User: The target is the tRNA-binding domain of methionine–tRNA ligase from Chromobacterium violaceum.

Target sequence: DFAKVDLRVGKVLECNFVEGSDKLLQFKVDLGFETRNIFSGIRKAYQEPEKLVGRHVIVVANLAERKMRFGVSQGMIVCASGVDDSEGLFLLDVDAGVKPGMRVG

Starting minibinder sequence: SEEERRRLVAEVLRLLKALEDKLSPEAREELREIKRRAEEGEDAREALLDALMFVMEYVDPQYVTPELKRAFFDAADAMGDPLEIKLYMYFILQ

This is the structural model for those sequences.
């Protein structure tokens, strides 16, 4: 039931490697109404996390928090992927006029 | 039923255990903890989410076989409100 999914534009405030994990990046994301900590498994696709600061991302904002070994994850960042795992993972881009917290859909 | 949900989660955990020789010592320890909590009566939905986070954190995509994916989807379908779980599966088990 896709109508229950809350997709929001977020702005990346911080992005760092996660020590002890070769798969995770840690994002601090501004959703306008709050800042969220989100872990995402895209480290192999984005090995220069400092370059992601300031860009926009699409966040699934109505997921329950998940307590992980590395901290609490407060959402999920949406990526595009190929039909198989050979085509990589890509963050989604948005028009320059967006603001943090805008709804997608 | 909760019994059916637990059985389906146990199958997921069995398949993850079968990957043990492909996992780091740290991943093996975490999998033991996930299995322990499930055996001690952790809610089946929470155990399934634990398994999904485990795959995201520790499992190389090449080992996410069609059989493992099927087991995850069968377990998710048995949950009372599968939407959140299916979103995680969509983004983790691609």
């Amino acid at each position: 039931d896709f109508a229950k999914v809350d997709l929001r534009v977020g702005k990346v405030l911080e992005c760092n490697f996660v020590e002890g994990s070769d798969k995770l990046l840690q994002f601090k994301v501004d959703l306008g109404f709050e800042t969220r900590n989100i872990f995402s498994g895209i480290r192999k696709a984005y090995q220069e996390p400092e370059k992601l600061v300031g860009r926009h991302v699409i966040v699934v904002a109505n997921l329950a928090e998940r307590k992980m070994r590395f901290g609490v994850s407060q959402g999920m960042i949406v990526c595009a992927s190929g039909v198989d795992d050979s085509e990589g993972l890509f963050l989604l881009d948005v028009d320059a006029g967006v603001k943090p917290g805008m709804r997608v859909g | 039923s909760e019994e059916e949900r637990r059985r389906l989660v146990a199958e997921v955990l069995r398949l993850l255990k079968a990957l043990e020789d492909k996992l780091s010592p740290e991943a093996r320890e975490e999998l033991r903890e996930i299995k322990r909590r499930a055996e001690e009566g952790e809610d089946a939905r929470e155990a399934l989410l634990d398994a999904l986070m485990f795959v995201m954190e520790y499992v190389d995509p090449q080992y996410v076989t069609p059989e493992l994916k099927r087991a995850f989807f069968d377990a998710a379908d048995a949950m009372g409100d599968p939407l959140e779980i299916k979103l995680y599966m969509y983004f983790i088990l691609q």

All structures and binding outcomes here are computed, and none has been measured in an experiment.

True or false: E to D at positions 26 and 30 weakens the minibinder's predicted binding.

Advisor: False, it is predicted to bind more strongly. Both positions lie in binder helix 2. D26 keeps the packing and salt bridge that E26 makes with target R69, and D30 gains a salt bridge to that arginine where E30 has no steady contact. Binder Y58 loses its hydrogen bond to R69, but the shorter acids may place their charges better around it. This variant becomes the parent.

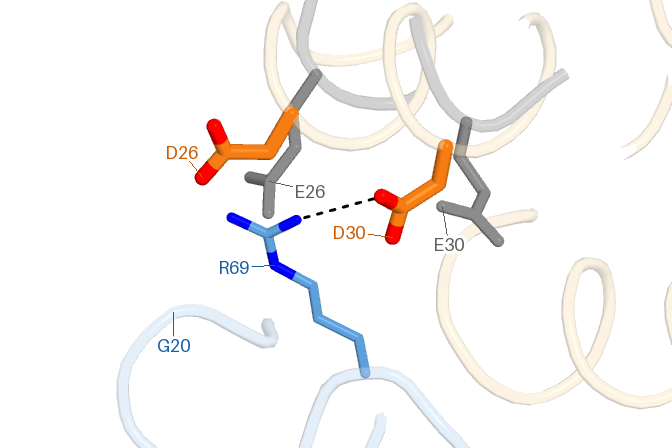
E to D at positions 26 and 30 near target G20 and R69, with old side chains gray, new ones orange and target residues blue. Each close-up shows one of several predicted models, with close polar atoms joined by dashes; the text goes by what most predictions agree on, which may be fewer bonds.

User: Is the variant with E to R at position 84 and F to L at position 91 predicted to bind worse than the parent?

Advisor: Yes, far worse, and it cannot be placed reliably on the target. In the parent's helix 5, E84 rests against target L63 and hydrogen bonds to the backbone of A64, while F91 covers target M76 and V78. Either the charge reversal or the loss of the ring could be responsible. The parent stays.

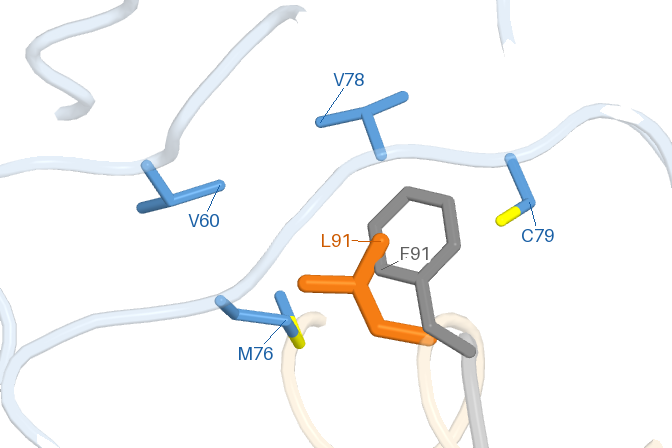
F to L at position 91, overlaid on the parent's pose, near target V60, M76, V78 and C79.

User: Could D to E at position 26, R to V at 28, L to E at 49 and E to R at 84 cost the binder some of its modelled grip?

Advisor: Yes, the modelled grip loosens sharply, leaving no dependable pose. The substitutions alter the parent's contacts from D26 to target R69, L49 to target R66, and E84 to target L63 and A64; binder R28 has no steady partner. R84 again appears in a failing variant, perhaps because it brings positive charge near target R66, though it is not isolated. None is kept.

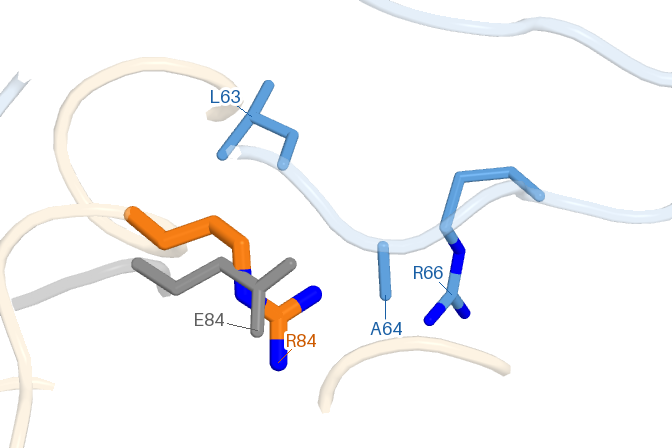
E to R at position 84 beside target L63, A64 and R66.

User: How would you describe the predicted impact of Y to H at position 88 and F to M at position 91?

Advisor: Negligible, most likely. In binder helix 5, H88 still lies against target L63 and M76, and M91 against target M76 and V78, though binder D60 loses its salt bridge to target K44. A smaller ring and a flexible nonpolar chain seem able to cover the same hydrophobic patch. The parent is retained.

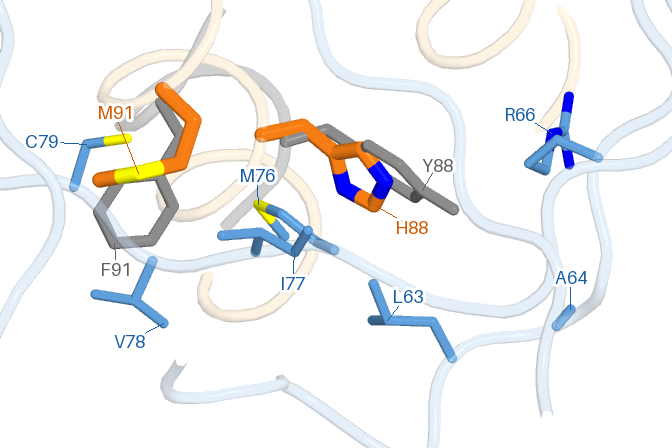
Y to H at position 88 and F to M at 91, with target L63, M76 and V78.

User: Is predicted binding preserved, improved or reduced following M to Q at position 53 and Y to V at position 88?

Advisor: Greatly reduced, with no trustworthy model of the complex. The parent's M53, in helix 3, nestles against target R66 and M68, and its Y88 against target L63 and M76. Glutamine is more polar and valine much shorter, so either could spoil this packing. Both are dropped.

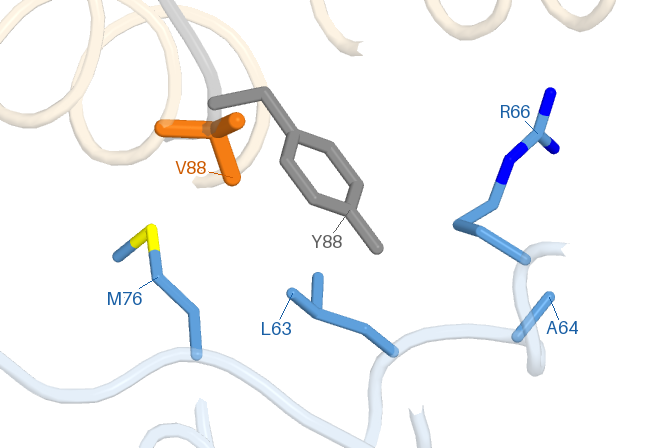
Y to V at position 88 near target L63, A64, R66 and M76.

User: Are E to K at position 46, M to L at 56, L to G at 83 and Y to L at 88 together deleterious to predicted binding?

Advisor: Yes, severely, and no clear binding mode is predicted. K46 would put a positive charge where E46 pairs with target R66, and G83 removes the side chain resting on target K4 and V5. The leucines replace M56, which contacts target K23, L24 and M68, and Y88, which covers target L63 and M76. The blame cannot be divided, and the parent stands.

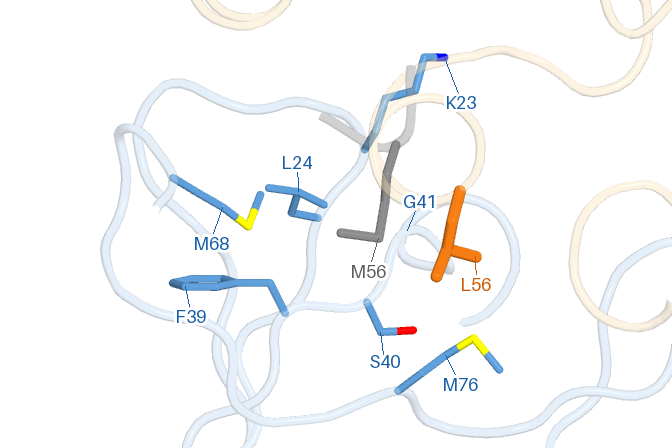
M to L at position 56 among target K23, L24, F39 and M68.

User: True or false: E to Q at position 57 makes this a weaker binder in the predictions.

Advisor: False, it is predicted to be stronger. In binder helix 3, E57 touches target M68 and hydrogen bonds to the backbone of R69. Q57 gives up that bond but lies against both M68 and F70, while binder D26 gains a backbone hydrogen bond to R69 and binder Y58 regains its bond there. A neutral amide is probably easier than a charged acid to bury beside these nonpolar residues. Q57 joins the parent.

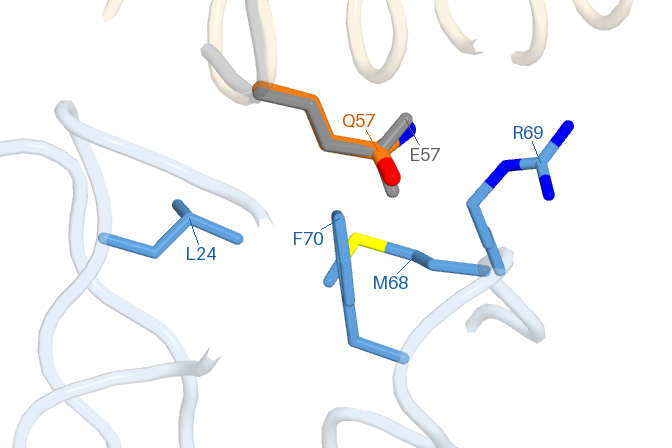
E to Q at position 57 with target L24, M68, R69 and F70.

User: Is the variant with M to N at position 56, Y to F at 58, M to A at 89 and Y to R at 90 expected to bind worse than the parent?

Advisor: No, it is expected to bind better. Binder F58 trades the tyrosine's hydrogen bond to target R69 for packing against F70. N56 only grazes the target around K23, L24 and M68, where M56 makes firm contact. Binder positions 89 and 90 have no steady partner before or after, but nearby Y88 gains a hydrogen bond to the backbone of target A64, and binder Q94 reaches target L89. No single substitution can take the credit, and all four are carried forward.

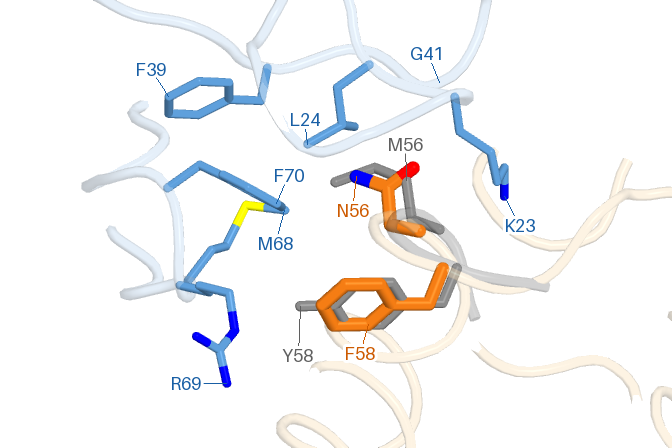
M to N at position 56 and Y to F at 58, near target K23, L24, M68, R69 and F70.

User: Could Q to L at position 57 and Q to I at position 94 loosen the predicted grip?

Advisor: Yes, the predicted grip loosens greatly, and the binder shifts. In this parent, Q57 lies against target M68 and F70 and makes hydrogen bonds involving S21 and R69; L57 instead sits by target L24, F39, S40 and M68. The binder's terminal Q94 hydrogen bonds to target C79 and S81, whereas I94 holds no lasting contact. Binder D26 also ends up close to the like charge of target D22. The amides may help fix the binder's position, and the parent keeps both.

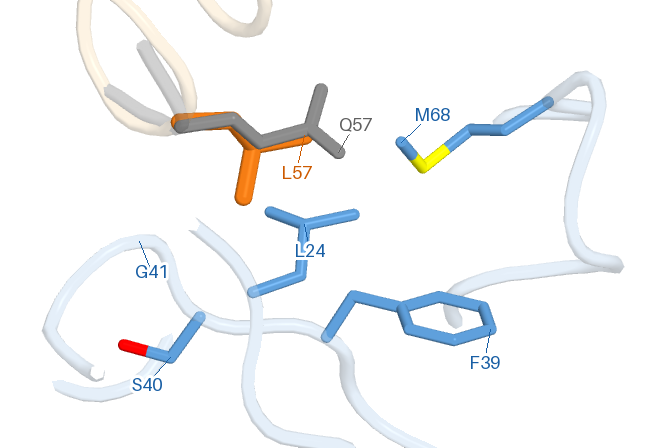
Q to L at position 57, with the parent overlaid on the variant's pose, near target L24, F39, S40 and M68.

User: What is the predicted impact of N to M at position 56 and F to Y at position 58?

Advisor: Probably negligible. Binder M56 settles against target F39 and M68, which N56 only brushes, and Y58 keeps the contact with target F70 while hydrogen bonding to R69. Since undoing these two costs nothing evident, the earlier gain may owe something to binder positions 89 and 90. The parent is unchanged.

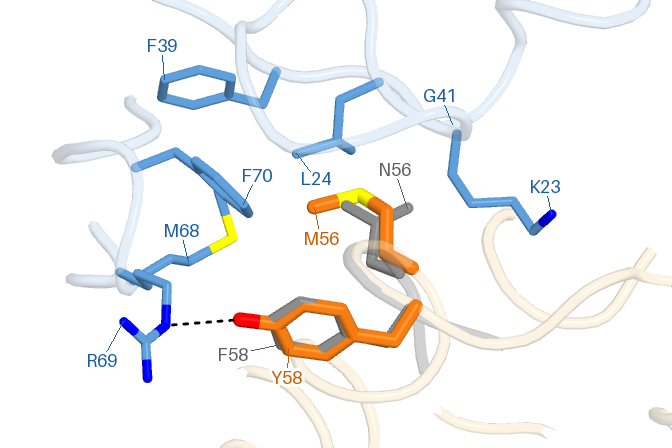
N to M at position 56 and F to Y at 58, with target F39, M68, R69 and F70.

User: Does Q to R at position 62 preserve, improve or reduce predicted binding?

Advisor: Predicted binding is preserved. This position is in the binder loop after helix 3, and neither side chain engages the target steadily, which probably explains why the added charge matters little. The parent keeps Q62.

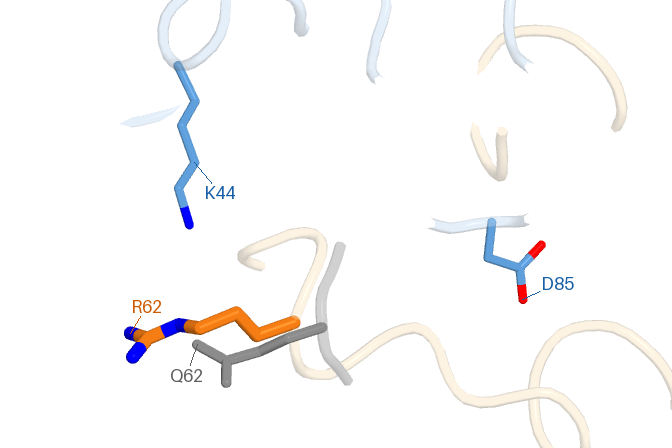
Q to R at position 62 with target K44 and D85.

User: Are N to A at position 56 and F to S at position 91 predicted to be deleterious?

Advisor: No, the pair is predicted to be neutral. Binder A56 makes a backbone hydrogen bond to target K23, which needs no large side chain. S91 still touches target M76 but loses the phenylalanine's contact with V78, and binder Y88 also slips off M76. Bulk seems dispensable at both substituted positions, at least in combination. The parent carries on.

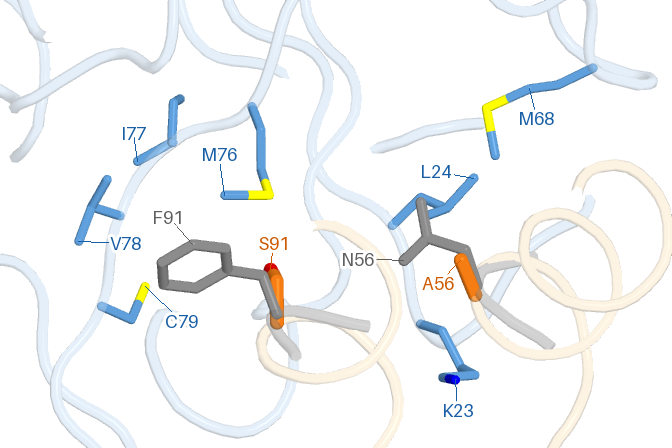
N to A at position 56 and F to S at 91, near target K23, M76 and V78.

User: True or false: D to P at position 30 and P to I at position 61 weaken predicted binding.

Advisor: True, it is predicted to be far weaker, with no reliable docking. Proline removes the acid that pairs with target R69 and may distort binder helix 2. P61 only skims target K23, but its rigidity could shape the binder's loop. Neither substitution is adopted.

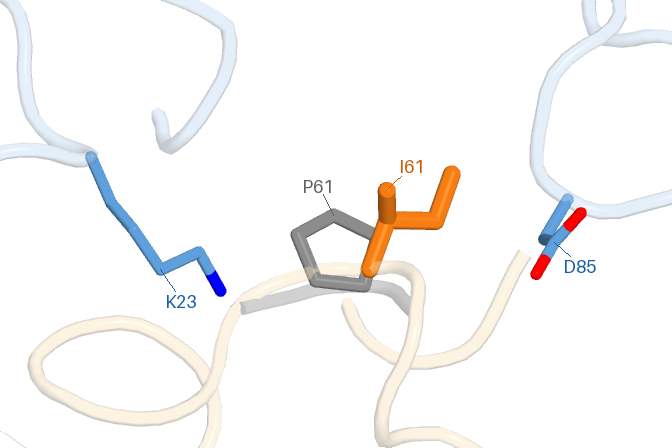
P to I at position 61, overlaid on the parent's pose, near target K23 and D85.

User: Is the variant with D to S at positions 30 and 60 a worse binder than the parent in the model?

Advisor: Yes, much worse in the model, which finds no convincing pose. The parent's D30 forms a salt bridge with target R69, and its loop residue D60 with target K44. Serine is uncharged, so lost attraction is a plausible cause, though the two positions cannot be separated. The parent keeps both acids.

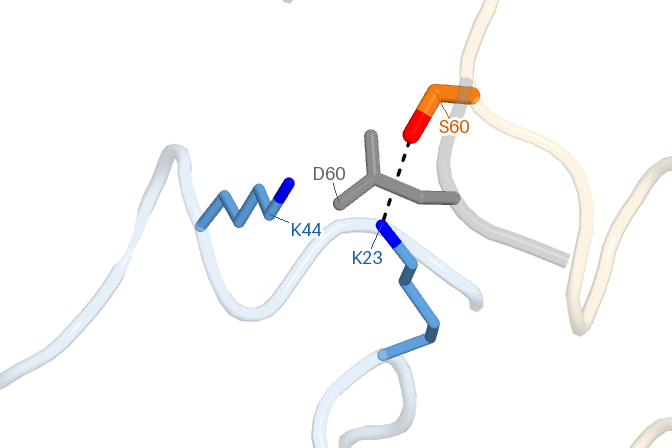
D to S at position 60 beside target K23 and K44.

User: Could A to S at position 78 and I to A at position 85 cost some of the computed grip?

Advisor: No, the computed grip tightens. Position 78 is in binder helix 4 and position 85 in helix 5, and neither has a steady target contact before or after, so the contacts do not explain the gain. This variant becomes the parent.

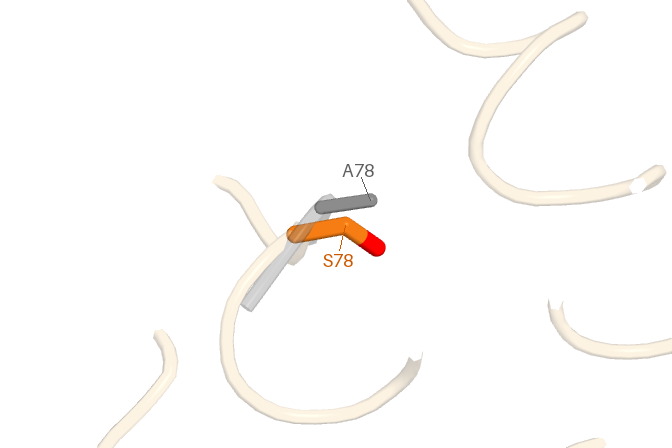
A to S at position 78, with no target residue close enough to draw.

User: How would you describe the expected effect of V to T at position 55 and F to A at position 58?

Advisor: Strongly negative, most likely, and the predicted placement becomes unreliable. In this parent, F58 lies against target R69 and F70, a contact alanine is probably too small to maintain. V55 hydrogen bonds to target K23 through the backbone, which threonine could also do, although its polarity might unsettle binder helix 3. Both are discarded.

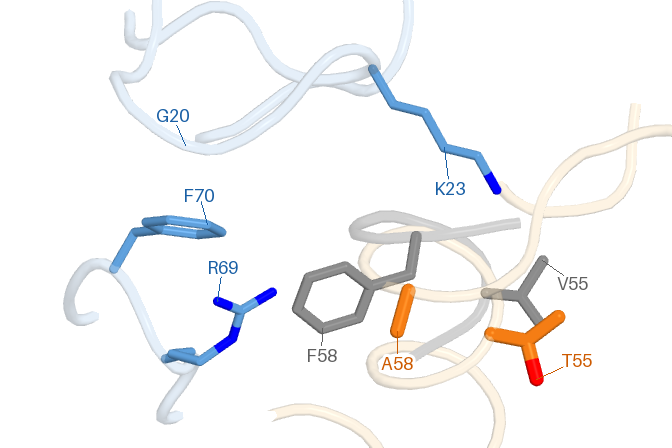
V to T at position 55 and F to A at 58, with target G20, K23, R69 and F70.

User: Is modelled binding preserved, improved or reduced by L to F at position 49 and F to L at position 58?

Advisor: Reduced by a wide margin, and the modelled pose moves. Binder F49 still rests on target R66, but L58 leaves target R69 and F70 and scarcely reaches K23. Binder M53, V55 and Q57 lose contacts with target M68, K23 and S21, respectively, and new contacts from helix 5 do not compensate. A ring at 58 may anchor this region, though the bulkier F49 could also displace it. The parent remains.

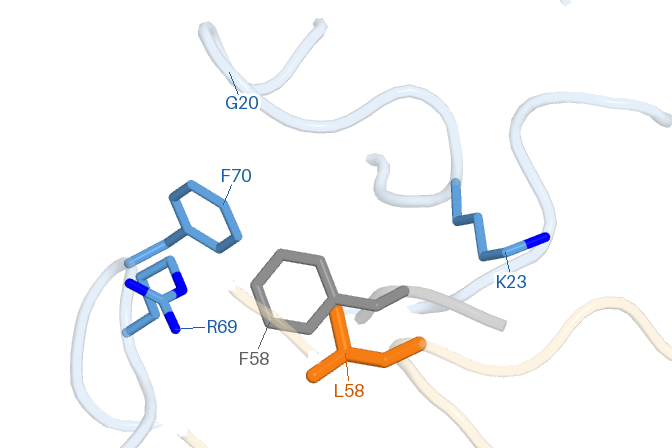
F to L at position 58 near target G20, K23, R69 and F70.

User: Are F to Y at position 58 and R to F at position 90 deleterious in the predictions?

Advisor: Yes, they are predicted to be highly deleterious. Binder Y58 contacts target F70 and hydrogen bonds to R69, but binder M53 loses target M68, and binder Q57 loses target S21 and L24. Earlier tolerance of Y58 casts suspicion on F90, yet that was in a different background, and neither R90 nor F90 steadily touches the target. The cause is unclear, and the parent stays.

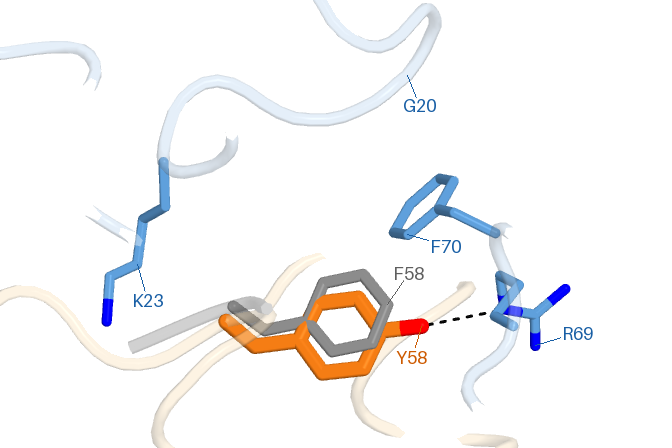
F to Y at position 58 with target G20, K23, R69 and F70.

User: True or false: F to Y at position 73 lowers the predicted affinity.

Advisor: False; predicted affinity barely shifts. Neither ring at this site in binder helix 4 makes a lasting target contact, and the added hydroxyl appears to be tolerated. The parent keeps F73.

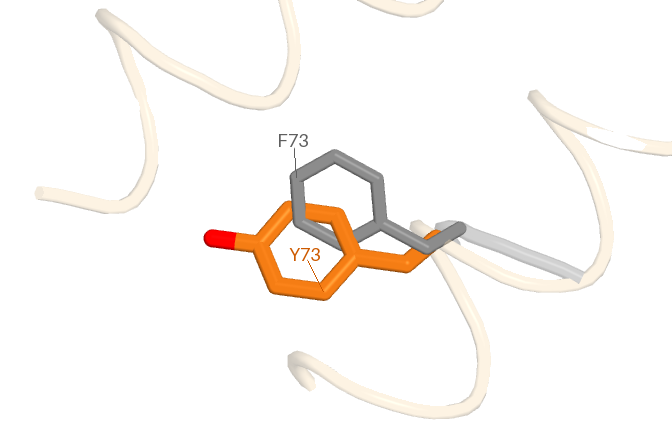
F to Y at position 73, with no target residue near enough to show.

User: Which design is best overall?

Advisor: The current parent, which has a confidently modelled interface and is predicted to bind far better than the start. It carries D26, D30, N56, Q57, F58, S78, A85, A89 and R90.

Final sequence: SEEERRRLVAEVLRLLKALEDKLSPDAREDLREIKRRAEEGEDAREALLDALMFVNQFVDPQYVTPELKRAFFDAADSMGDPLEAKLYARFILQ

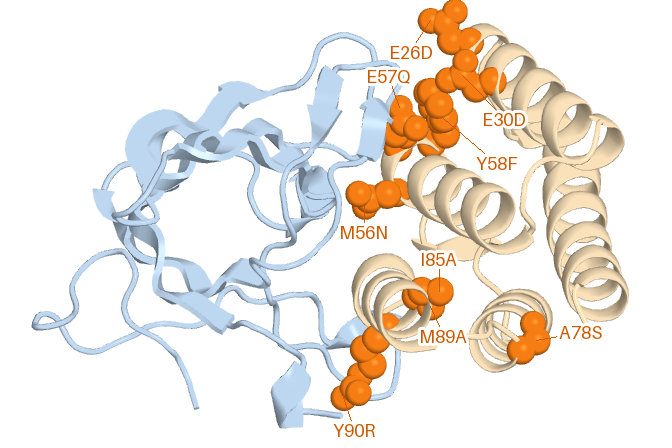
The final complex, with the target pale blue, the binder pale orange and side chains that differ from the start as orange spheres.

User: What does this target want from a binder?

Advisor: The predictions favor acids facing its basic residues: binder D26, E29 and D30 around target R69, binder E46 and D50 at target R66, and binder D60 at target K44. In helix 3, they favor nonpolar L49 and M53 against target R66 and M68, a neutral amide at 57 beside target M68 and F70, and an aromatic ring at 58 against target R69 and F70. Binder V55 and V59 hold target K23 through backbone hydrogen bonds.

Along helix 5, the favored arrangement has leucines at 83 and 87 on target V5, E84 by target L63 and A64, and tyrosine or histidine at 88 over target L63 and M76, followed by Q94 hydrogen bonding to target S81. Binder positions 56 and 91 accept several side chains, and the choices tried at 62 and 73 matter little.

The predictions argue against reversing the charge at 46 or 84, removing the acid at 30, losing the ring at 58 or 88, and making both 57 and 94 hydrophobic. Each warning comes from combined substitutions, so it marks a risk rather than an isolated cause.